Substitutions in a nanobody against a Nitrospirota anti-sigma factor antagonist

The starting design is a 121-residue nanobody (VHH), modelled against a mostly helical patch on an anti-sigma factor antagonist from Nitrospirota. All structures and binding outcomes here come from computational prediction, not from measurement.

Target sequence: MVDVVVRSVKGATVVDLHGRLDYRARWQLKAVINQCCLTEPEHLIVNLEDVTFIDSAGLGFLVLAYLRFTGLKRRMTWIQPKGAMATVFDDLRLRELVPIFTTEQEALAIV

Starting nanobody: QVQLVESGGGLVQAGGSLRLSCAASGFTYRIIMSRWYRQAPGKEREWVAAIPDTDGSTYYADSVKGRFTISRDNAKNTVYLQMNSLKPEDTAVYYCNVLELDEDFALHDYWGQGTQVTVSA

Modelled complex:
């Protein structure tokens, strides 16, 4: 299960994800991304700092969300998980596609 | 069985052009993104270009932007890389890669065998 918190921060909407990003997270992720696509913030930040597990299904949902949101011509960025979990993006080479930052402050600083 | 077959590589003089093709077959599920990578001898494989299956957007590494164009023919299930104004530093084995989203929403990638591009000065 993944817990989702949505908040507004200067110029962006931040989606904080906590816990496990696997197949069971699909409904929570679908619901929150659908809502963000309706409100269309200029910048959506998906915060993975407190994600403790992510598998191929979790990556699939994240990439689909990215493609859908950027298809609306709005910006999405991610904040990577802490520690060793941050390497999850390397196997599928996702860092070339998605702007991924270490901290929220870095993500907010982009112009 | 899933297959990606690259073609169109070869030897060309600097300033020339080549068109690479990547024919995909055997996929059961949705291909959501197709990508080109390249690897020069003694170097790490590097990303070159990407095309998602959605809105016609295309993405390029800075080193090829303005010179290379990725495109897709869905009827032929084939992705292309048009390479213009080639430079000796573009010499590499070029690899096709796709991301497939399966019925359980898991991402899988697949790689072709690669095609050699050699650009002589």
């Amino acid at each position: 299960m993944v817990d989702v918190v949505v908040r507004s921060v200067k110029g962006a909407t931040v989606v904080d994800l906590h816990g496990r990003l696997d197949y069971r997270a699909r409904w929570q992720l679908k619901a929150v991304i659908n809502q963000c696509c309706l409100t269309e913030p200029e910048h959506l930040i998906v915060n993975l700092e407190d994600v403790t597990f992510i598998d191929s299904a979790g990556l699939g949902f994240l990439v689909l969300a990215y493609l859908r949101f950027t298809g609306l011509k709005r910006r999405m960025t991610w904040i990577q998980p802490k520690g060793a979990m941050a390497t999850v993006f390397d196997d599928l080479r996702l860092r070339e596609l998605v702007p991924i930052f270490t901290t929220e402050q870095e993500a907010l600083a982009i112009v | 069985q899933v297959q990606l077959v690259e073609s169109g590589g070869g030897l060309v003089q600097a300033g020339g052009s080549l068109r690479l093709s990547c024919a995909a077959s055997g996929f059961t599920y949705r291909i959501i993104m197709s990508r080109w990578y390249r690897q020069a001898p003694g170097k790490e494989r590097e990303w070159v270009a990407a095309i998602p299956d959605t809105d016609g957007s295309t993405y390029y590494a800075d080193s090829v932007k303005g010179r290379f164009t990725i495109s897709r023919d869905n009827a032929k299930n084939t992705v292309y890389l048009q390479m213009n104004s080639l430079k000796p530093e573009d010499t590499a084995v070029y690899y096709c890669n796709v991301l497939e989203l399966d019925e359980d929403f898991a991402l899988h990638d697949y790689w072709g065998q690669g095609t050699q591009v050699t650009v002589s000065a």

Numbering runs sequentially along each chain, not by an antibody scheme. Target residues are always labelled as such, and all others are the binder's.

CDR3 lies along a largely nonpolar helix. Leu107 hydrogen-bonds through its backbone to target Ser56 and rests its side chain among target Leu59, Gly60, Val63 and Leu92, while Leu101 and Phe105 meet target Leu64. In CDR1, Met33 touches target Leu97, and Arg35 hydrogen-bonds to the backbone of target Leu92 and Arg93. Framework residues lean on target Arg93 and Glu96, and Asp55 in CDR2 forms a salt bridge with target Lys73. Each mutant is built from, and compared with, the best design so far, called the parent.

1. With Phe105Trp + Leu107Asn in place, predicted binding falls sharply. In the parent, Phe105 lies against target Phe61 and Leu64, and Leu107 occupies the neighbouring nonpolar patch. The mutant has no reliable pose, so its contacts are unknown. Burying a polar amide could be costly, but the bulkier tryptophan may contribute too.

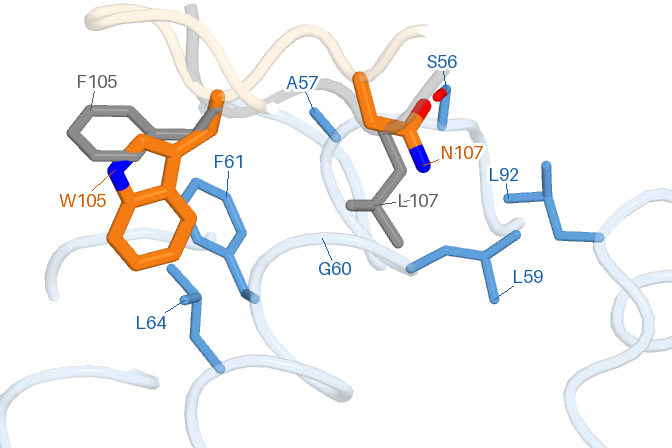
Phe105Trp + Leu107Asn near target Ser56, Leu59, Phe61 and Leu64, with old side chains gray, new ones orange and target residues blue. Only one of the repeated predictions is pictured each time, with dashes for its possible hydrogen bonds; the text follows the consensus of the predictions, so the two can differ.

2. Computationally, the Arg30Leu mutant binds less well than the parent. This CDR1 arginine only grazes target Leu64, and leucine finds no lasting partner. Elsewhere, Arg35 gains a salt bridge with target Glu96 and some new packing appears, while Leu107 loses a hydrogen bond to target Ser56. These mixed changes do not clearly explain the decline.

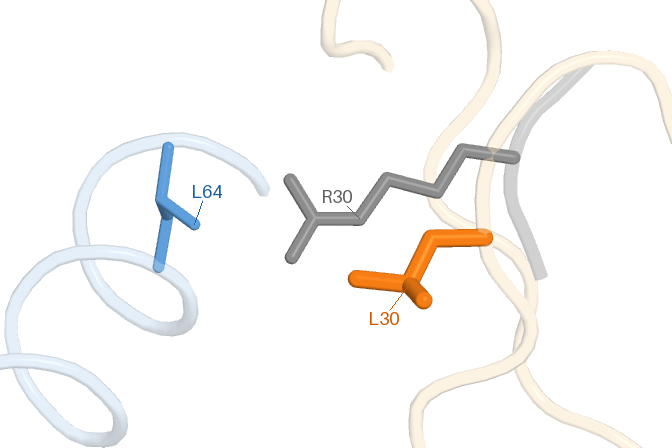
Arg30Leu beside target Leu64.

3. For Phe105Gly, predicted binding is weaker than the parent's. The ring that covers target Phe61 and Leu64 is gone, and glycine merely skims target Ser56, Ala57, Gly60 and Phe61. Lost hydrophobic burial is the likely cost, perhaps along with a floppier CDR3.

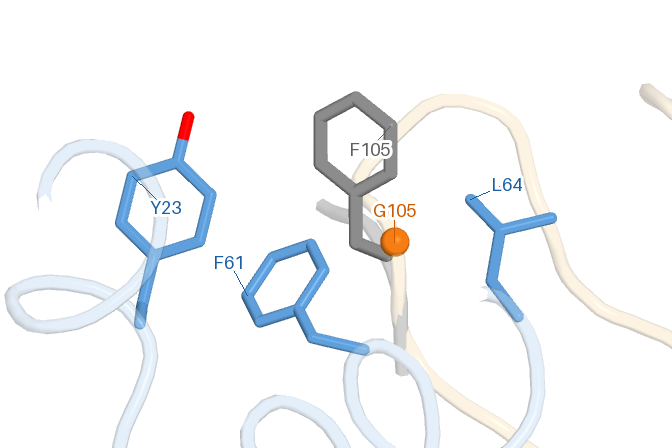
Phe105Gly with target Tyr23, Phe61 and Leu64.

4. With Thr54Ile + Phe105Gly, modelled binding drops. Thr54 in CDR2 has no stable contact, whereas isoleucine reaches target Leu67. However, glycine again gives up the aromatic packing, Leu101 leaves target Gly60, and Leu107 loses a hydrogen bond to target Ser56. The added nonpolar contact apparently cannot make up for the losses in CDR3.

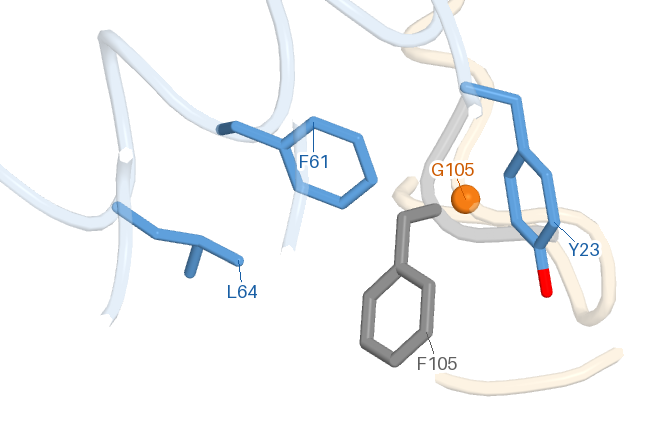
The Phe105Gly substitution of this pair, with target Tyr23, Phe61 and Leu64.

5. The binder carrying Ser57Lys is predicted to bind about as well as the parent, which is retained. Ser57 in CDR2 brushes target Lys73, and the new lysine makes no persistent contact. Arg35 gains a salt bridge with target Glu96 while Leu107 loses packing against target Gly60 and Val63, so changes elsewhere may roughly cancel.

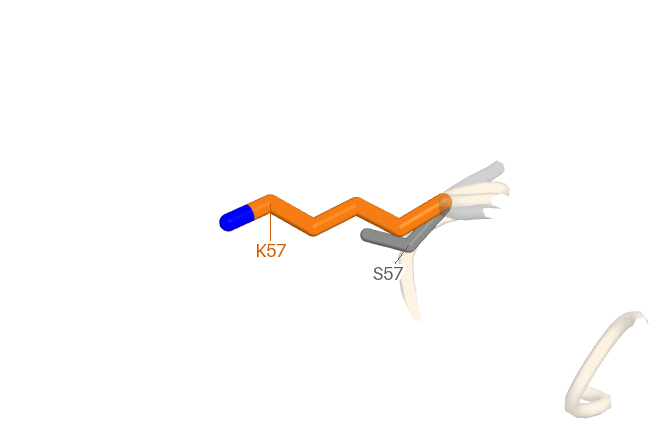
Ser57Lys, with no target residue near enough to draw.

6. In the case of Asp104Leu + Leu107Gln, computed binding is far weaker than the parent's. Asp104 originally sits against target Tyr23, and Leu107 against the helix bearing target Leu59 and Val63. No dependable pose emerges for the mutant. A polar side chain at 107 is again a plausible cause, though the substitutions cannot be separated.

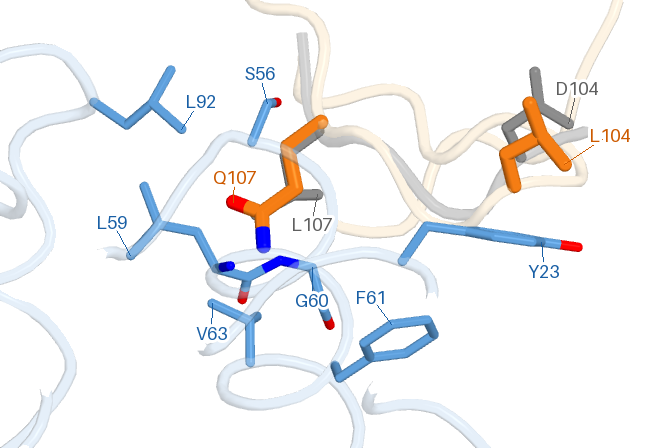
Asp104Leu + Leu107Gln with target Tyr23, Ser56, Leu59, Val63 and their neighbours.

7. With Ile32Leu + Glu100Tyr in place, predicted binding rises, and this mutant becomes the parent. Ile32 in CDR1 only skirts target Val63, Leu64 and Leu67, but in a shifted pose Leu32 settles against target Leu97, and Met33 gains contact with target Glu96. The improvement comes despite losing the salt bridge to target Lys73 and hydrogen bonds to target Arg93 and Ser56. Leucine's shape may fit better here. Position 100 has no steady contact before or after, yet removing its charge could also matter, so the credit belongs to the pair.

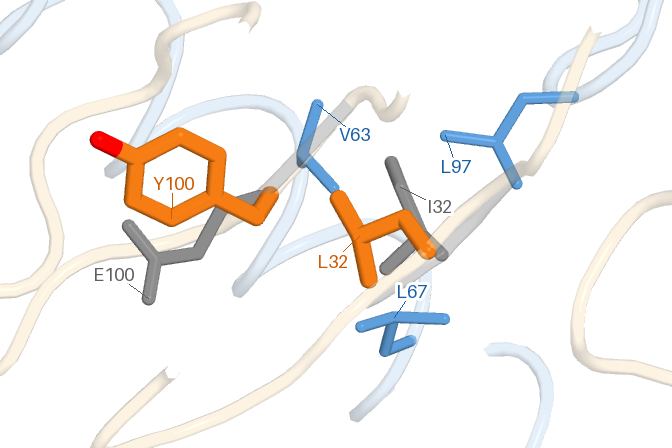
Ile32Leu + Glu100Tyr with target Val63, Leu67 and Leu97.

8. Computationally, Phe105Gly on this new background binds less well than the parent. Phe105 here rests on target Leu64, and glycine leaves only glancing contacts around target Ser56 and Phe61. The ring appears to remain useful after the change of pose.

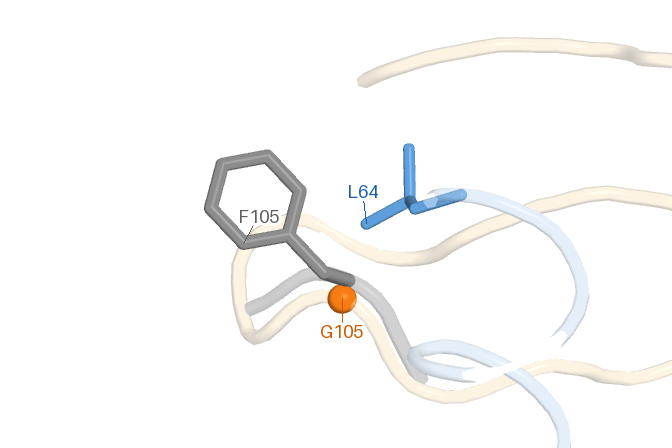
Phe105Gly beside target Leu64.

9. For Pro52Asn, predicted binding is stronger than the parent's, and the substitution is carried forward. Proline in CDR2 hardly reaches target Glu96, whereas asparagine hydrogen-bonds to that residue's backbone. Arg35 also recovers its bond to the backbone of target Arg93. The amide supplies a hydrogen-bond donor that proline lacks, which probably helps secure this side of the interface.

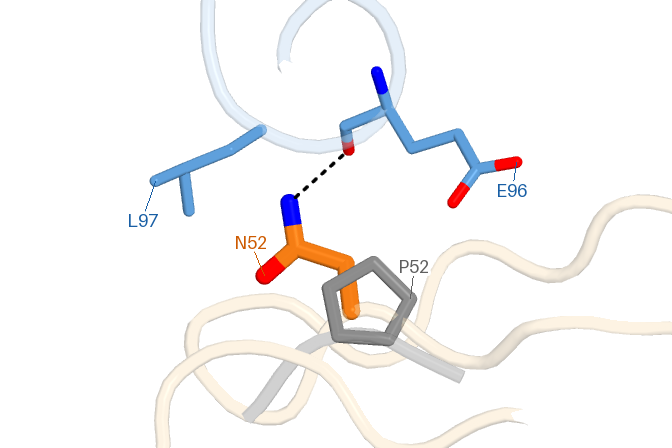
Pro52Asn with target Glu96 and Leu97.

10. With Asn52Asp, modelled binding falls steeply. Aspartate loses the bond to the backbone of target Glu96 and just brushes target Leu67. Tyr37 and Trp47 pick up contacts with target Glu96, but Arg35 loses its salt bridge to it, and Leu32 comes off target Leu97. Aspartate is nearly the same size as asparagine, so chemistry is the likely explanation: it cannot donate the hydrogen bond, and it brings negative charge toward a glutamate.

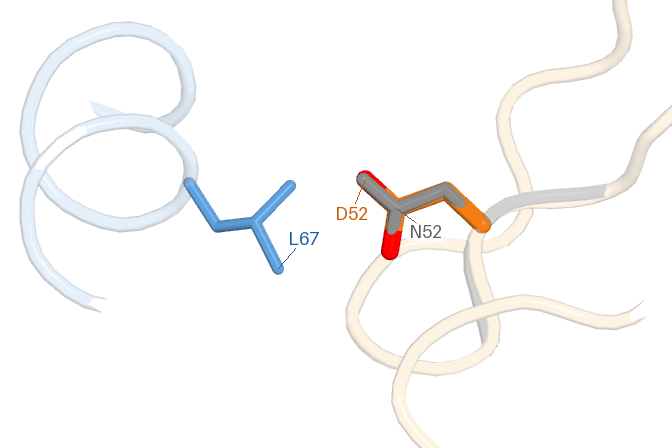
Asn52Asp beside target Leu67.

11. The binder carrying Met33Val + Asp109Thr is computed to bind better than the parent and replaces it. Valine keeps methionine's contacts with target Glu96 and Leu97, while Thr109 in CDR3 touches target Leu92 more lightly than aspartate does. Trp47 now hydrogen-bonds to target Glu96 and Ala50 packs against it, although Arg35 loses its bond to target Arg93 and sits near that residue's like charge. A shorter side chain at 33 may let the binder close around the glutamate, but neither substitution is tested alone.

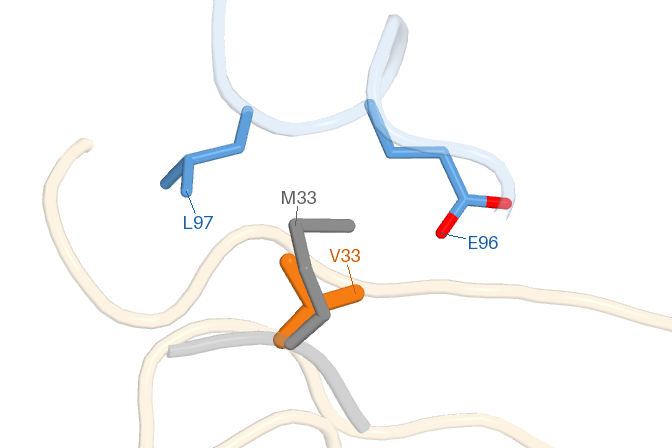
Met33Val with target Glu96 and Leu97.

12. In the case of Tyr29Phe + Asn52His, expected binding is weaker than the parent's. Tyr29 in CDR1 lies against target Leu64, a contact phenylalanine does not hold. Histidine trades the bond to the backbone of target Glu96 for packing on target Leu67 and Leu97. The pose moves, taking Leu32 off target Leu97 and Val33 off target Glu96. The ring may fit the asparagine's site poorly, though the missing tyrosine hydroxyl could also count.

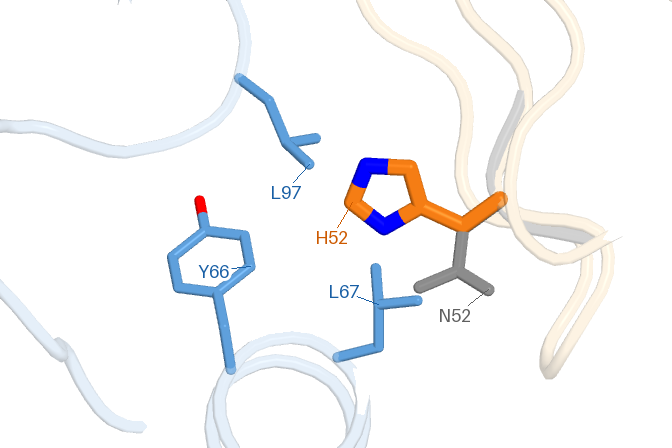
Asn52His with target Tyr66, Leu67 and Leu97.

13. With Leu32Val in place, predicted binding stays level, and the parent keeps leucine. Valine still reaches target Leu97, while Thr54 gains contact with target Leu67 and Leu101 with target Val63. A smaller aliphatic residue seems sufficient at 32 in this pose.

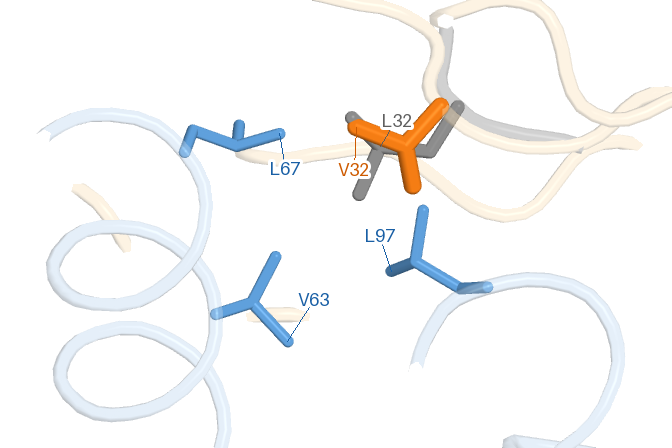
Leu32Val with target Val63, Leu67 and Leu97.

14. Computationally, Arg35Glu + Leu107Phe binds far less well than the parent, and the mutant cannot be placed with confidence. Arg35 normally bonds to the backbone of target Leu92 and pairs with target Glu96. Glutamate can do neither and may be repelled by that acid, even with target Arg93 nearby. Phenylalanine may also crowd the space beside target Leu59 and Val63, so either substitution could be responsible.

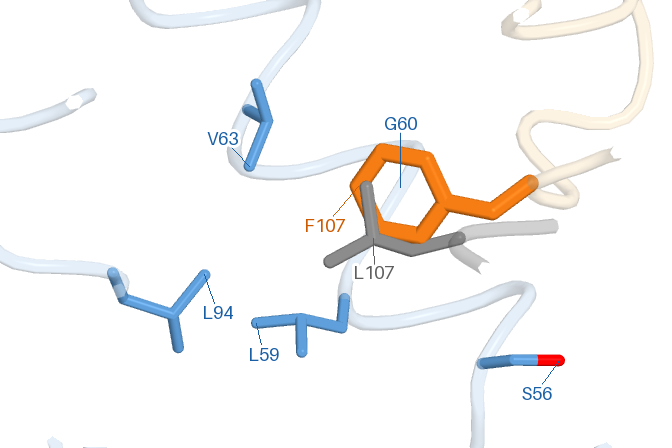
Leu107Phe with target Ser56, Leu59, Gly60, Val63 and Leu94.

15. For Ala50Gln, modelled binding is weaker than the parent's. The alanine methyl in CDR2 sits directly against target Glu96, yet the longer glutamine makes only faint contact with target Glu96 and Leu97. The binder shifts, moving Leu32 from target Leu97 to Leu64 and Val33 from target Glu96 to Leu67. This suggests there is little spare room at position 50.

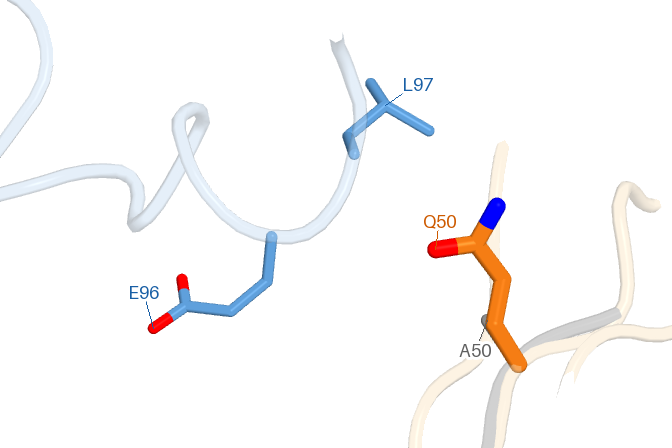
Ala50Gln with target Glu96 and Leu97.

16. With Thr54Ile alone, predicted binding is essentially unchanged, and the substitution is not kept. Threonine lightly touches target Leu67 and Leu97, while isoleucine packs more fully on target Leu67. The extra contact may be too peripheral to matter.

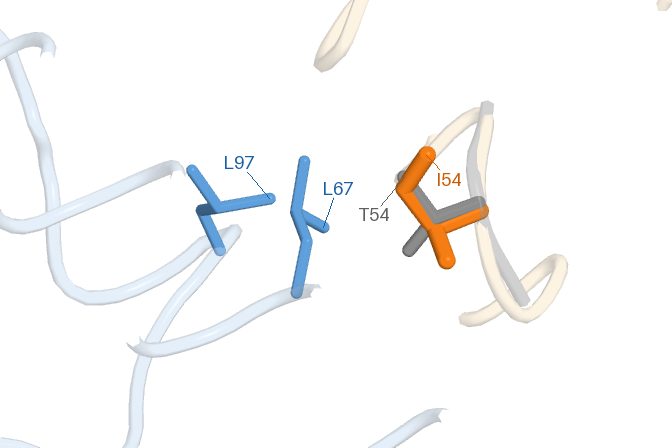
Thr54Ile with target Leu67 and Leu97.

17. The binder carrying Leu99Ile + Leu107Ile is predicted to bind less well than the parent. Leu99 in CDR3 grazes target Leu92, Leu94 and Leu97, and isoleucine retains only the first. Ile107 keeps the backbone bond to target Ser56 and the packing on target Leu59 and Val63, even adding target Gly60. The contacts offer little explanation, although branching next to the backbone might strain the loop at either position.

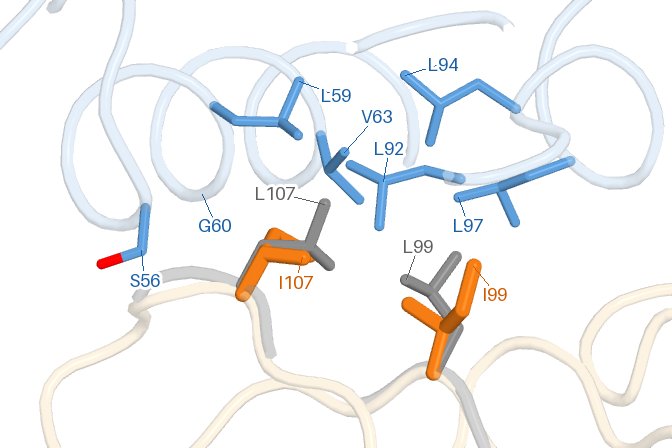
Leu99Ile + Leu107Ile with target Ser56, Leu59, Val63, Leu92 and their neighbours.

18. In the case of Arg30Tyr + Leu32His, computed binding is much weaker than the parent's. The parent rests Arg30 on target Leu67 and Leu32 on target Leu97, and neither replacement holds a contact. The pose changes, and target Glu96 loses both Val33 and its salt bridge with Arg35. The more polar histidine may suit the leucine surface poorly, but the tyrosine's share is unknown.

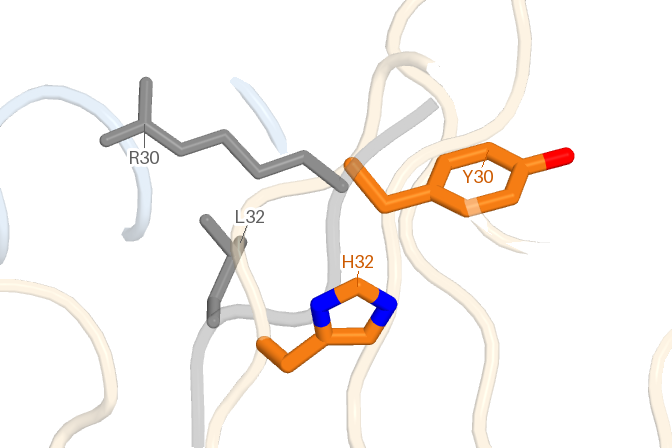
Arg30Tyr + Leu32His, with no target residue near enough to draw.

19. With Ala106Thr + Leu107Gln in place, predicted binding drops sharply, leaving no trustworthy pose. In the parent, both positions meet target Ser56, and the leucine side chain covers target Leu59 and Val63. An amide again seems a poor match for that nonpolar patch, though the larger threonine could also disturb the loop.

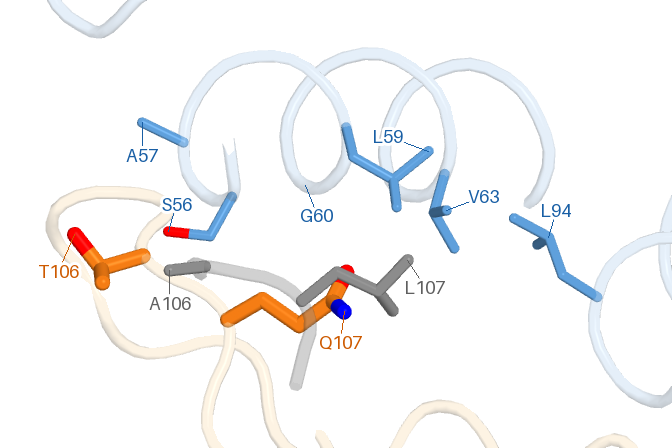
Ala106Thr + Leu107Gln with target Ser56, Ala57, Leu59, Val63 and their neighbours.

The best design overall is mutant 11, which carries Ile32Leu + Met33Val + Pro52Asn + Glu100Tyr + Asp109Thr. It is predicted to bind far better than the starting nanobody, and its interface is modelled with confidence.

Final nanobody: QVQLVESGGGLVQAGGSLRLSCAASGFTYRILVSRWYRQAPGKEREWVAAINDTDGSTYYADSVKGRFTISRDNAKNTVYLQMNSLKPEDTAVYYCNVLYLDEDFALHTYWGQGTQVTVSA

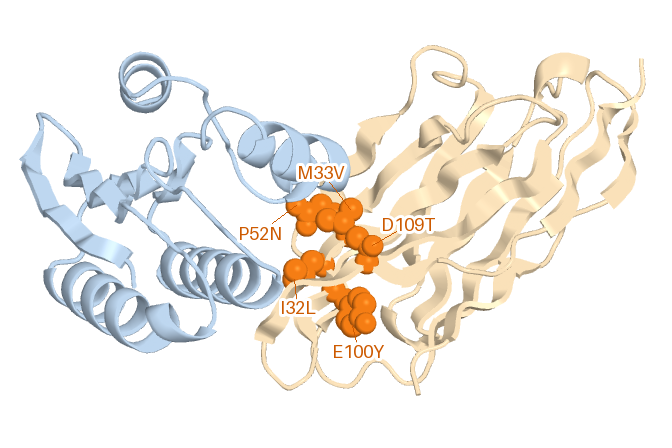
The whole final complex, with the target pale blue, the binder pale orange and side chains that differ from the start as orange spheres.

The predictions favor a binder that covers the target's nonpolar helix with hydrophobic side chains. Leu107 lies on target Leu59 and Val63 with its backbone bonded to target Ser56, while Tyr29, Leu101 and Phe105 gather around target Leu64, and Arg30 rests on target Leu67. The ring at 105 has direct support, since glycine alone lowers predicted binding in both backgrounds. Every mutant that replaces Leu107 also fares worse, least severely with isoleucine, although each carries a second substitution.

Around target Glu96 and Leu97, the predictions favor compact side chains and well-placed hydrogen-bond donors. That means leucine or valine at 32, valine at 33 (tested only alongside Thr109), alanine at 50, and asparagine at 52 to reach the target backbone, with Arg35, Trp47 and Tyr59 also engaging the glutamate. Positions 54 and 57 tolerate the single substitutions tried without benefiting from them.

The clearest thing to avoid, on these predictions, is aspartate at 52, followed by glutamine at 50, glycine at 105 and leucine at 30. Paired substitutions also argue, less directly, against polar or aromatic residues at 107, an acid at 35, and histidine at 32 or 52.